# Changing a minibinder against ribosomal RNA small subunit methyltransferase D

The target is ribosomal RNA small subunit methyltransferase D from Wenzhouxiangellaceae.

Target sequence: MTGKIRIIAGQWRGRKISVADRPGLRPTGDRARETLFNWIGPRIVGARVLDLFAGSGALGLEAASRGASRVVLVERDAAAVRALREGALTWPGAEAVNLVEADAPTWLMEQRDVFDLVLVDPPFESALLSVALAVLSDRPDCLSENALVYVESSPDQLPACWPNALDVFRQKRLGQAVLTLLKRTL

Starting minibinder sequence: MIEIEVMVIAPPGQTDKEIRKEARKKGKKLAKKAKKLAKSSKAKVEYKAITMNGKIVAIYIKVTAPLN

Structure prediction before any mutation:
Amino acid sequence: MTGKIRIIAGQWRGRKISVADRPGLRPTGDRARETLFNWIGPRIVGARVLDLFAGSGALGLEAASRGASRVVLVERDAAAVRALREGALTWPGAEAVNLVEADAPTWLMEQRDVFDLVLVDPPFESALLSVALAVLSDRPDCLSENALVYVESSPDQLPACWPNALDVFRQKRLGQAVLTLLKRTL
Amino acid sequence: MIEIEVMVIAPPGQTDKEIRKEARKKGKKLAKKAKKLAKSSKAKVEYKAITMNGKIVAIYIKVTAPLN
Repeated sequence: MTGKIRIIAGQWRGRKISVADRPGLRPTGDRARETLFNWIGPRIVGARVLDLFAGSGALGLEAASRGASRVVLVERDAAAVRALREGALTWPGAEAVNLVEADAPTWLMEQRDVFDLVLVDPPFESALLSVALAVLSDRPDCLSENALVYVESSPDQLPACWPNALDVFRQKRLGQAVLTLLKRTL
Repeated sequence: MIEIEVMVIAPPGQTDKEIRKEARKKGKKLAKKAKKLAKSSKAKVEYKAITMNGKIVAIYIKVTAPLN
């Protein structure tokens, strides 16, 4: 049995996304998504967005709804990919969304596109957060000059240090999650 | 050309030596697979350590074999 998450604003406001009931994953809350997109503000319009651990697609689909010009959703789970293909990817305007079935760190090492916003929301308690940040540090060419990187983590897994080219721009704790928005310093 | 890419992620507490050994074992298996898929006697295996704070957090493996 799955729950549903609602798109908050933009062209898909009020549309619902199915959320799979799965061990170790947590749905991004409405308050976290609202906080993030308030931080981003009008920069989302025309932005090239990467949702590196897409899951239900809640973050990336919200970005597309609010006017991102391109959103890449990376997800390794075939069932989650199928749910997105049969659901949100059929919506009018979904041509801006590109769905990739892949292992995120591996795919990130090989891809050559440049992004203005990278969303990093891996499962808590996994090594994927540190691996994703390390890959981004190795591939700064993935980030545009004014890029933002969003990280969602538990308080216990907050990184001791961030990649060299990224500084904390915004940070807030909401319950069991810490929301961190990083800004490129170069 | 057959190309296979894999990321071997270091579990918590695993030493750099242990993850390198695991990656080499995985690379050998992938080389055999790439040779069979390419029908080739040759495969190239490339390893790249991905580090954070001077410690390996993952090893990226790229295997290529020419088509025959």

Every structure and binding outcome here is a computational prediction, and none comes from an experiment.

## K48R

Q: Does K48R leave predicted binding unchanged?

A: Yes, about unchanged, so the starting design remains the incumbent, our best so far. On the binder's second strand, K48 rests against target M109 and forms a salt bridge with target D138. Arginine keeps the bridge but gives up M109, which suggests that either positive side chain can serve here.

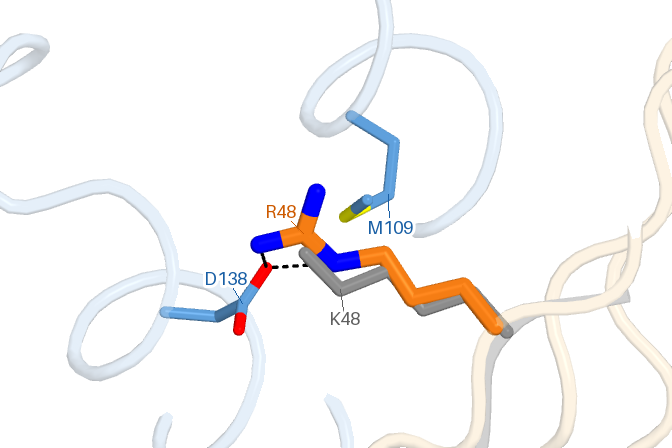
K48R beside target M109 and D138, with the old side chain in gray, the new one in orange and target residues in blue. Here and below, any dashes link polar atoms that lie close in one sampled model; the discussion ignores those that don't recur across predictions.

## I50E

Q: Is the I50E mutant expected to lose or gain affinity relative to the incumbent?

A: It loses a great deal of predicted affinity. Binder I50, on the second strand, sits against a nonpolar patch formed by the target's helical residues M109, A134 and V135. With glutamate there, the binder cannot be placed reliably. A likely reason is the cost of burying a charge among hydrophobic side chains.

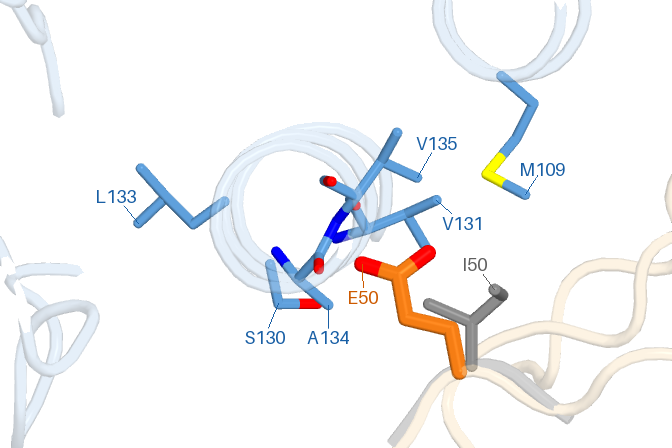
I50E overlaid on the incumbent's pose, near target M109, A134 and V135.

## I50W/T51F/V57Y

Q: Does modelled binding survive I50W/T51F/V57Y intact?

A: No, it weakens sharply. In the incumbent, I50 covers the nonpolar patch, T51 grazes target A134, and V57 on the third strand leans on target V131. The mutant yields no trustworthy complex. The large aromatic rings may crowd the interface, but we cannot single out one change.

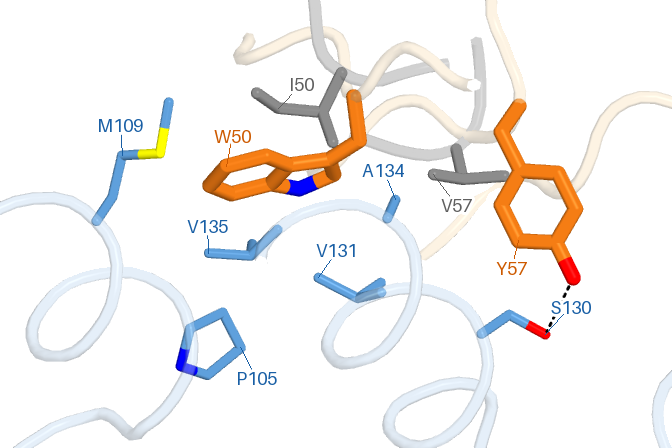
I50W and V57Y among target M109, V131, A134 and V135.

## V6T/M52L/Y60R

Q: What is V6T/M52L/Y60R likely to do to binding?

A: It is predicted to diminish it greatly. Binder V6, on the first strand, only brushes target T106, while binder M52, on the second, lies against target L133 and A134. On the third, binder Y60 contacts target M109 and E110 and hydrogen-bonds to the latter. The mutant's placement is too uncertain to show what becomes of these contacts.

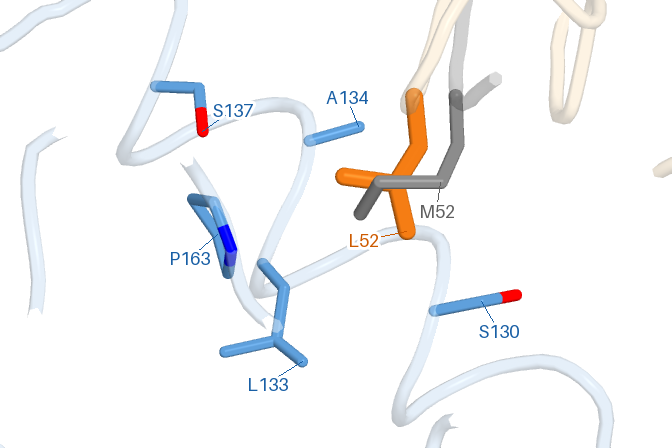
M52L with target S130, L133, A134 and S137.

## M7V

Q: Would M7V make a stronger or a weaker candidate for binding the target?

A: Much weaker, the prediction suggests. On the binder's first strand, M7 nestles against target P105 and makes a backbone hydrogen bond to target T106. Valine leaves no dependable binding mode. It is hydrophobic too, but shorter and branched near the backbone, so methionine's reach or flexibility may matter.

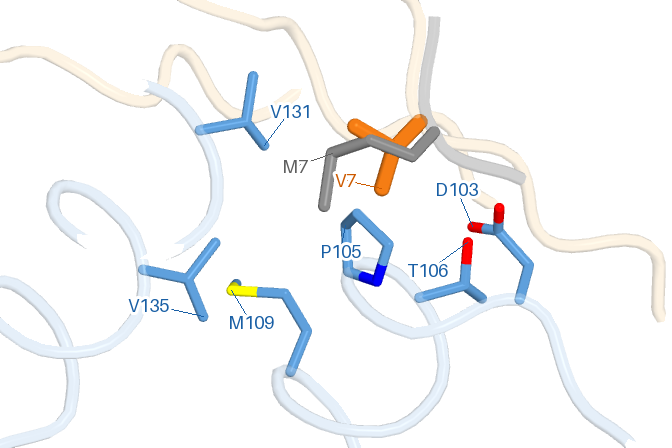
M7V near target D103, P105, T106 and M109.

## I50Y

Q: For I50Y, in which direction, if any, does computed binding move?

A: Downward: it deteriorates, though less than with glutamate. Tyrosine keeps isoleucine's contacts with target M109, A134 and V135 and also reaches D138. Binder M52 and V57 pick up target S130, but binder Y60 stops packing against target E110. The bulky ring may shift the binder, so added contacts need not mean a better fit.

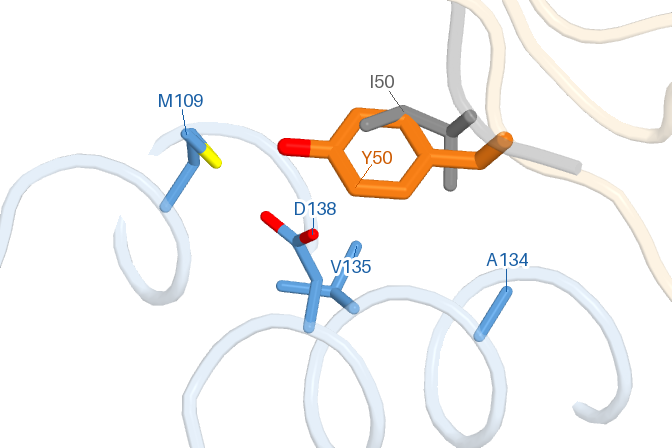
I50Y with target M109, A134, V135 and D138.

## M7I

Q: Does M7I leave predicted binding where it is?

A: No, it falls a long way. Where binder M7 engages target P105 and T106, isoleucine gives no convincing arrangement of the two proteins. Like valine, it branches at the beta carbon, which supports the inference that this site needs a particular shape as well as hydrophobicity.

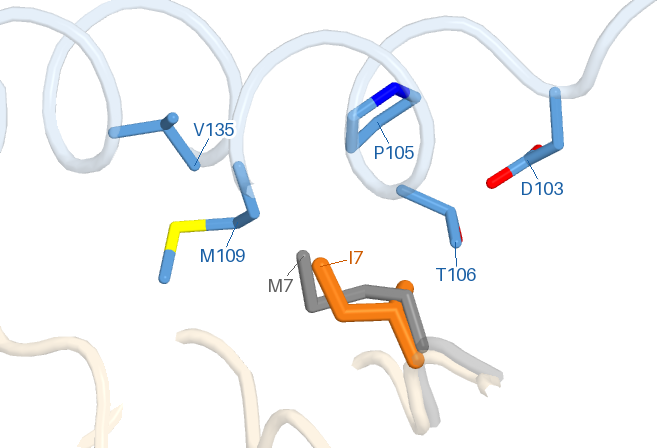
M7I beside target P105, T106, M109 and V135.

## Y60R

Q: Can you tell whether Y60R loses or gains predicted affinity against the incumbent?

A: It loses heavily. The change removes the binder ring that lies on target M109 and E110, along with the hydroxyl available for hydrogen bonding, and no reliable complex emerges. Arginine could in principle pair with the target's glutamate, but an opposite charge apparently cannot replace tyrosine's fit.

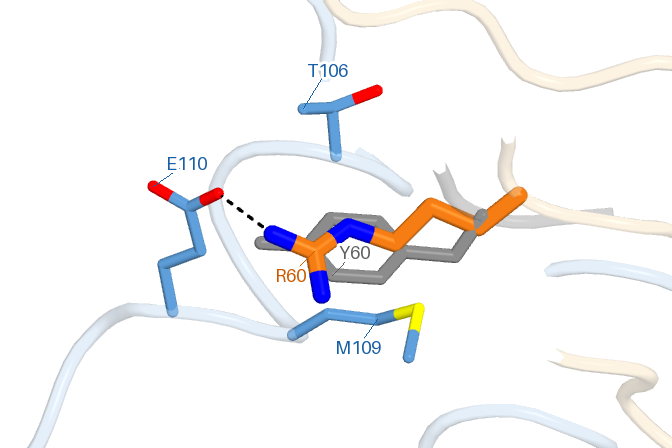
Y60R with target T106, M109 and E110.

## V57K/A58I/Y60A

Q: Does computed binding come through V57K/A58I/Y60A intact?

A: No, it weakens drastically. On the binder's third strand, V57 and A58 both touch target V131, while Y60 engages target M109 and E110. The mutant brings charge and bulk to the first site and strips the ring from the second. Any of these could hurt, and its position on the target is unresolved.

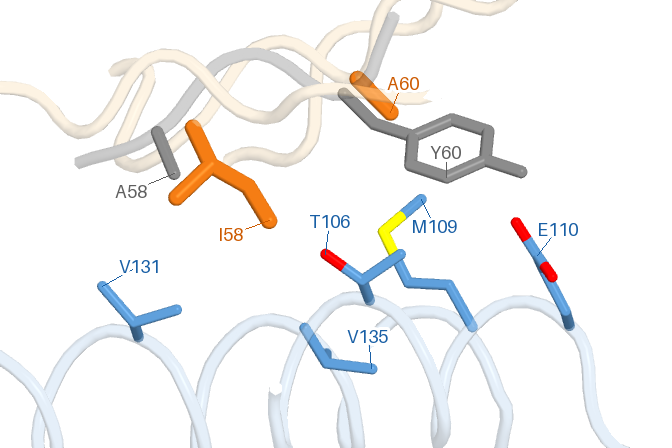
Y60A and A58I near target M109, E110, V131 and V135.

## I50F/M52K/Y60R

Q: What should we expect I50F/M52K/Y60R to do to binding?

A: Diminish it severely, according to the prediction. These binder positions cover target M109, E110 and L133 through V135 in the incumbent, and the mutant has no credible docked arrangement. Y60R alone already does comparable harm, so we learn little about the other two changes.

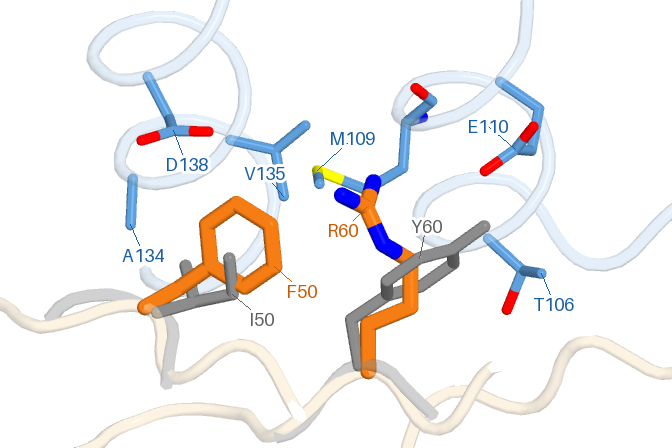
Y60R and I50F overlaid on the incumbent's pose, with target M109, E110, A134 and V135.

## I9L/M52I/V57L

Q: Would I9L/M52I/V57L be a stronger or a weaker candidate?

A: Far weaker, as modelled. Binder I9, on the first strand, shares target V131 with binder V57, and binder M52 meets target L133 and A134. Every replacement stays hydrophobic, yet the binder no longer settles into a clear position. Shape seems important here, although no single change is isolated.

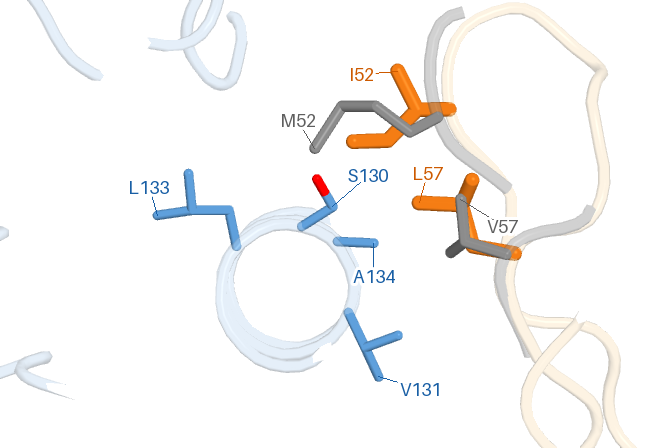
M52I and V57L with target S130, V131, L133 and A134.

## A58V

Q: Which way, if at all, does A58V move predicted binding?

A: Steeply downward. Binder A58 tucks its methyl group against target V131, and with valine the complex becomes uncertain. There may be no room for a larger side chain. The starting design is still the incumbent.

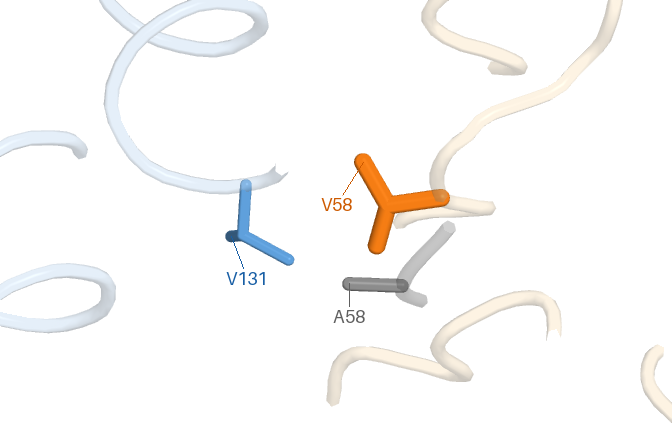
A58V beside target V131.

## E5A

Q: Does E5A leave modelled binding unchanged?

A: No, it goes up, and this mutant becomes the incumbent. On the binder's first strand, E5 presses against target E110, bringing negative charges together. Alanine only skims target T106 and E110, and binder M7 gains contact with target M109. Relief of charge repulsion is the likely benefit: a contact can be worth removing.

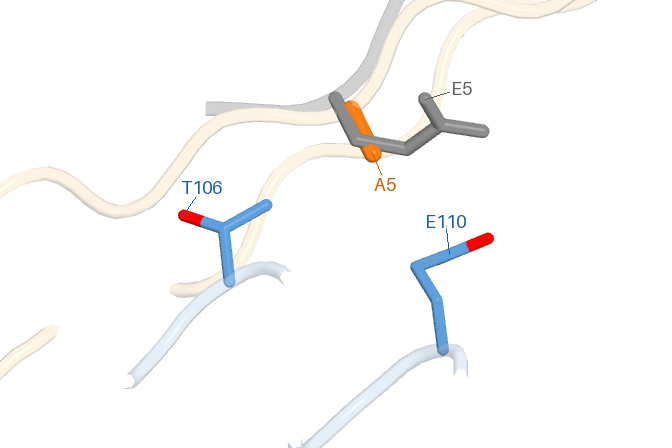
E5A with target T106 and E110.

## E46R/K48R/T51K

Q: With E5A in place, does E46R/K48R/T51K lose or gain predicted affinity?

A: It gains, and all three second-strand changes carry forward. Binder position 46 has no lasting target contact before or after, and position 51 still just grazes target A134. Binder R48 keeps the salt bridge to target D138 while letting go of target M109. Elsewhere, binder I50 now touches target D138, and binder K62, on the third strand, recovers the salt bridge to target E110 seen in the starting design.

A more positive binder may suit these acidic target residues. K48R alone is about neutral in the starting design, however, and the credit here belongs to the set.

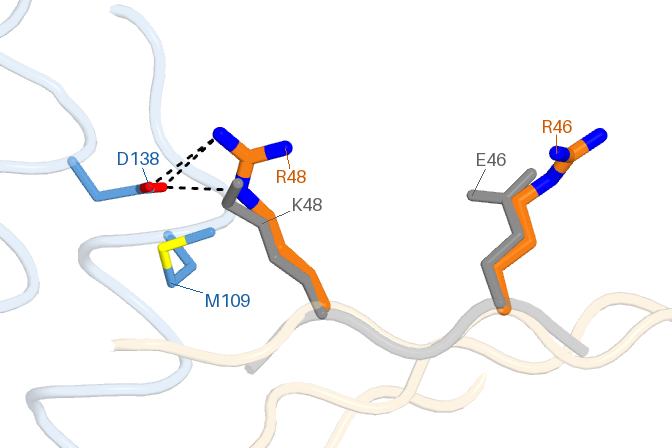
K48R and E46R with target M109 and D138.

## I50L

Q: Does predicted binding survive I50L intact?

A: Yes, and it improves, so I50L joins the incumbent. Leucine retains target M109, V135 and D138 and drops A134. The contacts alone do not explain the gain. Perhaps moving the branch away from the backbone gives an easier fit, without glutamate's charge or the bulk of a ring.

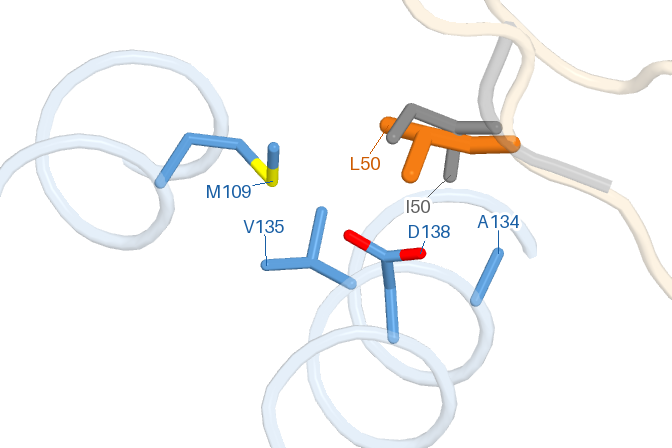
I50L among target M109, A134, V135 and D138.

## Y60S

Q: What is Y60S likely to do to binding?

A: It is expected to diminish it, and the incumbent stays. Binder S60 still touches target M109 but loses tyrosine's packing and hydrogen bond with target E110. Serine also has a hydroxyl, but its side chain is probably too short to deliver it.

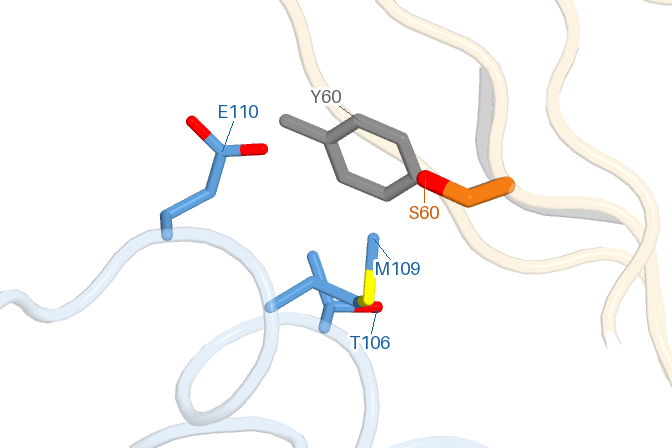
Y60S near target T106, M109 and E110.

## Y60I

Q: Would Y60I make a stronger or a weaker candidate?

A: Much weaker, by prediction. Isoleucine keeps target M109 and loses the interactions with target E110, as serine does, but binder L50 also comes away from target M109. That additional disturbance may explain the larger loss. Neither a small hydroxyl-bearing residue nor a branched hydrophobic one stands in for tyrosine.

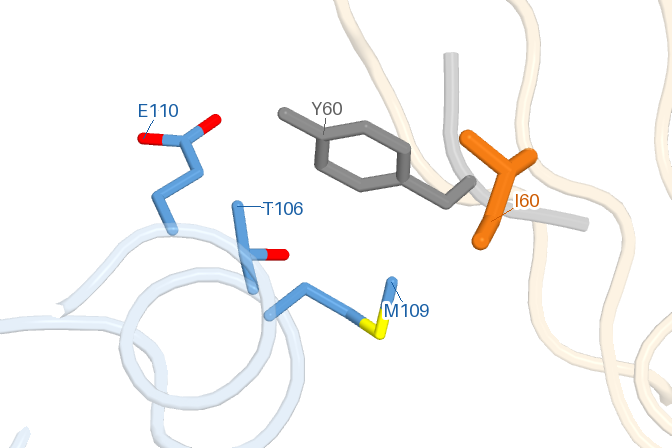
Y60I beside target T106, M109 and E110.

## M7F/I9E/K51L

Q: For M7F/I9E/K51L, what is the direction of any shift in computed binding?

A: Downward by a wide margin, so the incumbent holds. Binder F7 spreads from target P105 across T106, M109, V131 and V135, but the backbone hydrogen bond to T106 disappears. Binder E9 keeps target V131 and adds A127, while binder position 51 trades a faint touch on target A134 for one on S137.

Elsewhere, binder R48, L50 and M52 gain target M109, A134 and C161 respectively, and binder V57 loses target V131. The missing hydrogen bond and a charge against a nonpolar surface could each outweigh the new packing, but we cannot separate them.

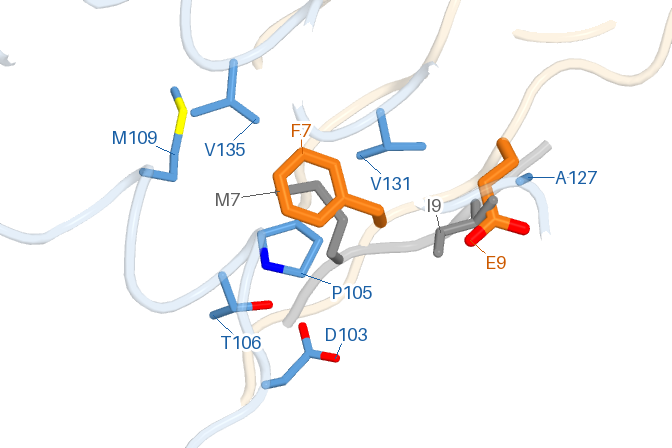
M7F and I9E with target P105, T106, M109, A127 and V131.

## What this target wants from a binder

The best design overall is E5A/E46R/K48R/I50L/T51K, which is predicted to bind far better than the start, with a confidently modelled interface.

Final sequence: MIEIAVMVIAPPGQTDKEIRKEARKKGKKLAKKAKKLAKSSKAKVRYRALKMNGKIVAIYIKVTAPLN

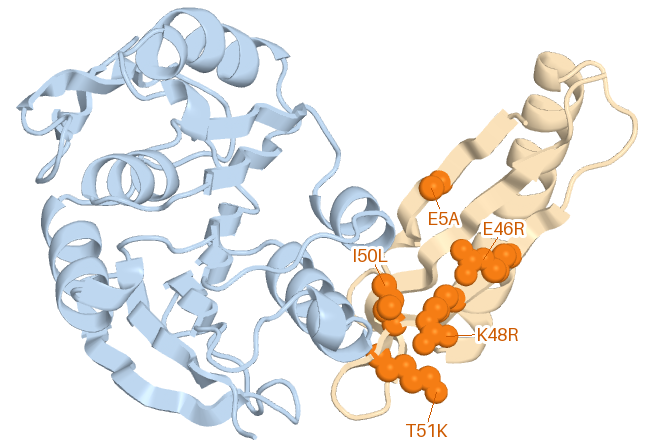
The whole final complex, with the target in pale blue, the binder in pale orange and the side chains of E5A/E46R/K48R/I50L/T51K as orange spheres.

The predictions favor binder strands that lay closely fitted nonpolar side chains against the target's helices. On the binder, that means methionine at 7 for target P105 and T106, leucine at 50 for target M109 and V135, and a small alanine at 58 for target V131. Tyrosine at 60 supplies both packing and a hydrogen bond to target E110. Binder I9, M52 and V57 complete the nonpolar face around target V131, L133 and A134, though they are varied only in combinations.

Around that face, the predictions favor positive binder residues at 48 and 62, paired with target D138 and E110, and a small neutral residue at 5. Binder R46 and K51 are supported only as part of a set. Binder E3 lies near the like charge of target E110 in the final design, and changing it remains untested.

The predictions disfavor an acid at binder position 5, a charge or bulky ring at 50, beta branching at 7, extra bulk at 58, and every replacement tried for Y60.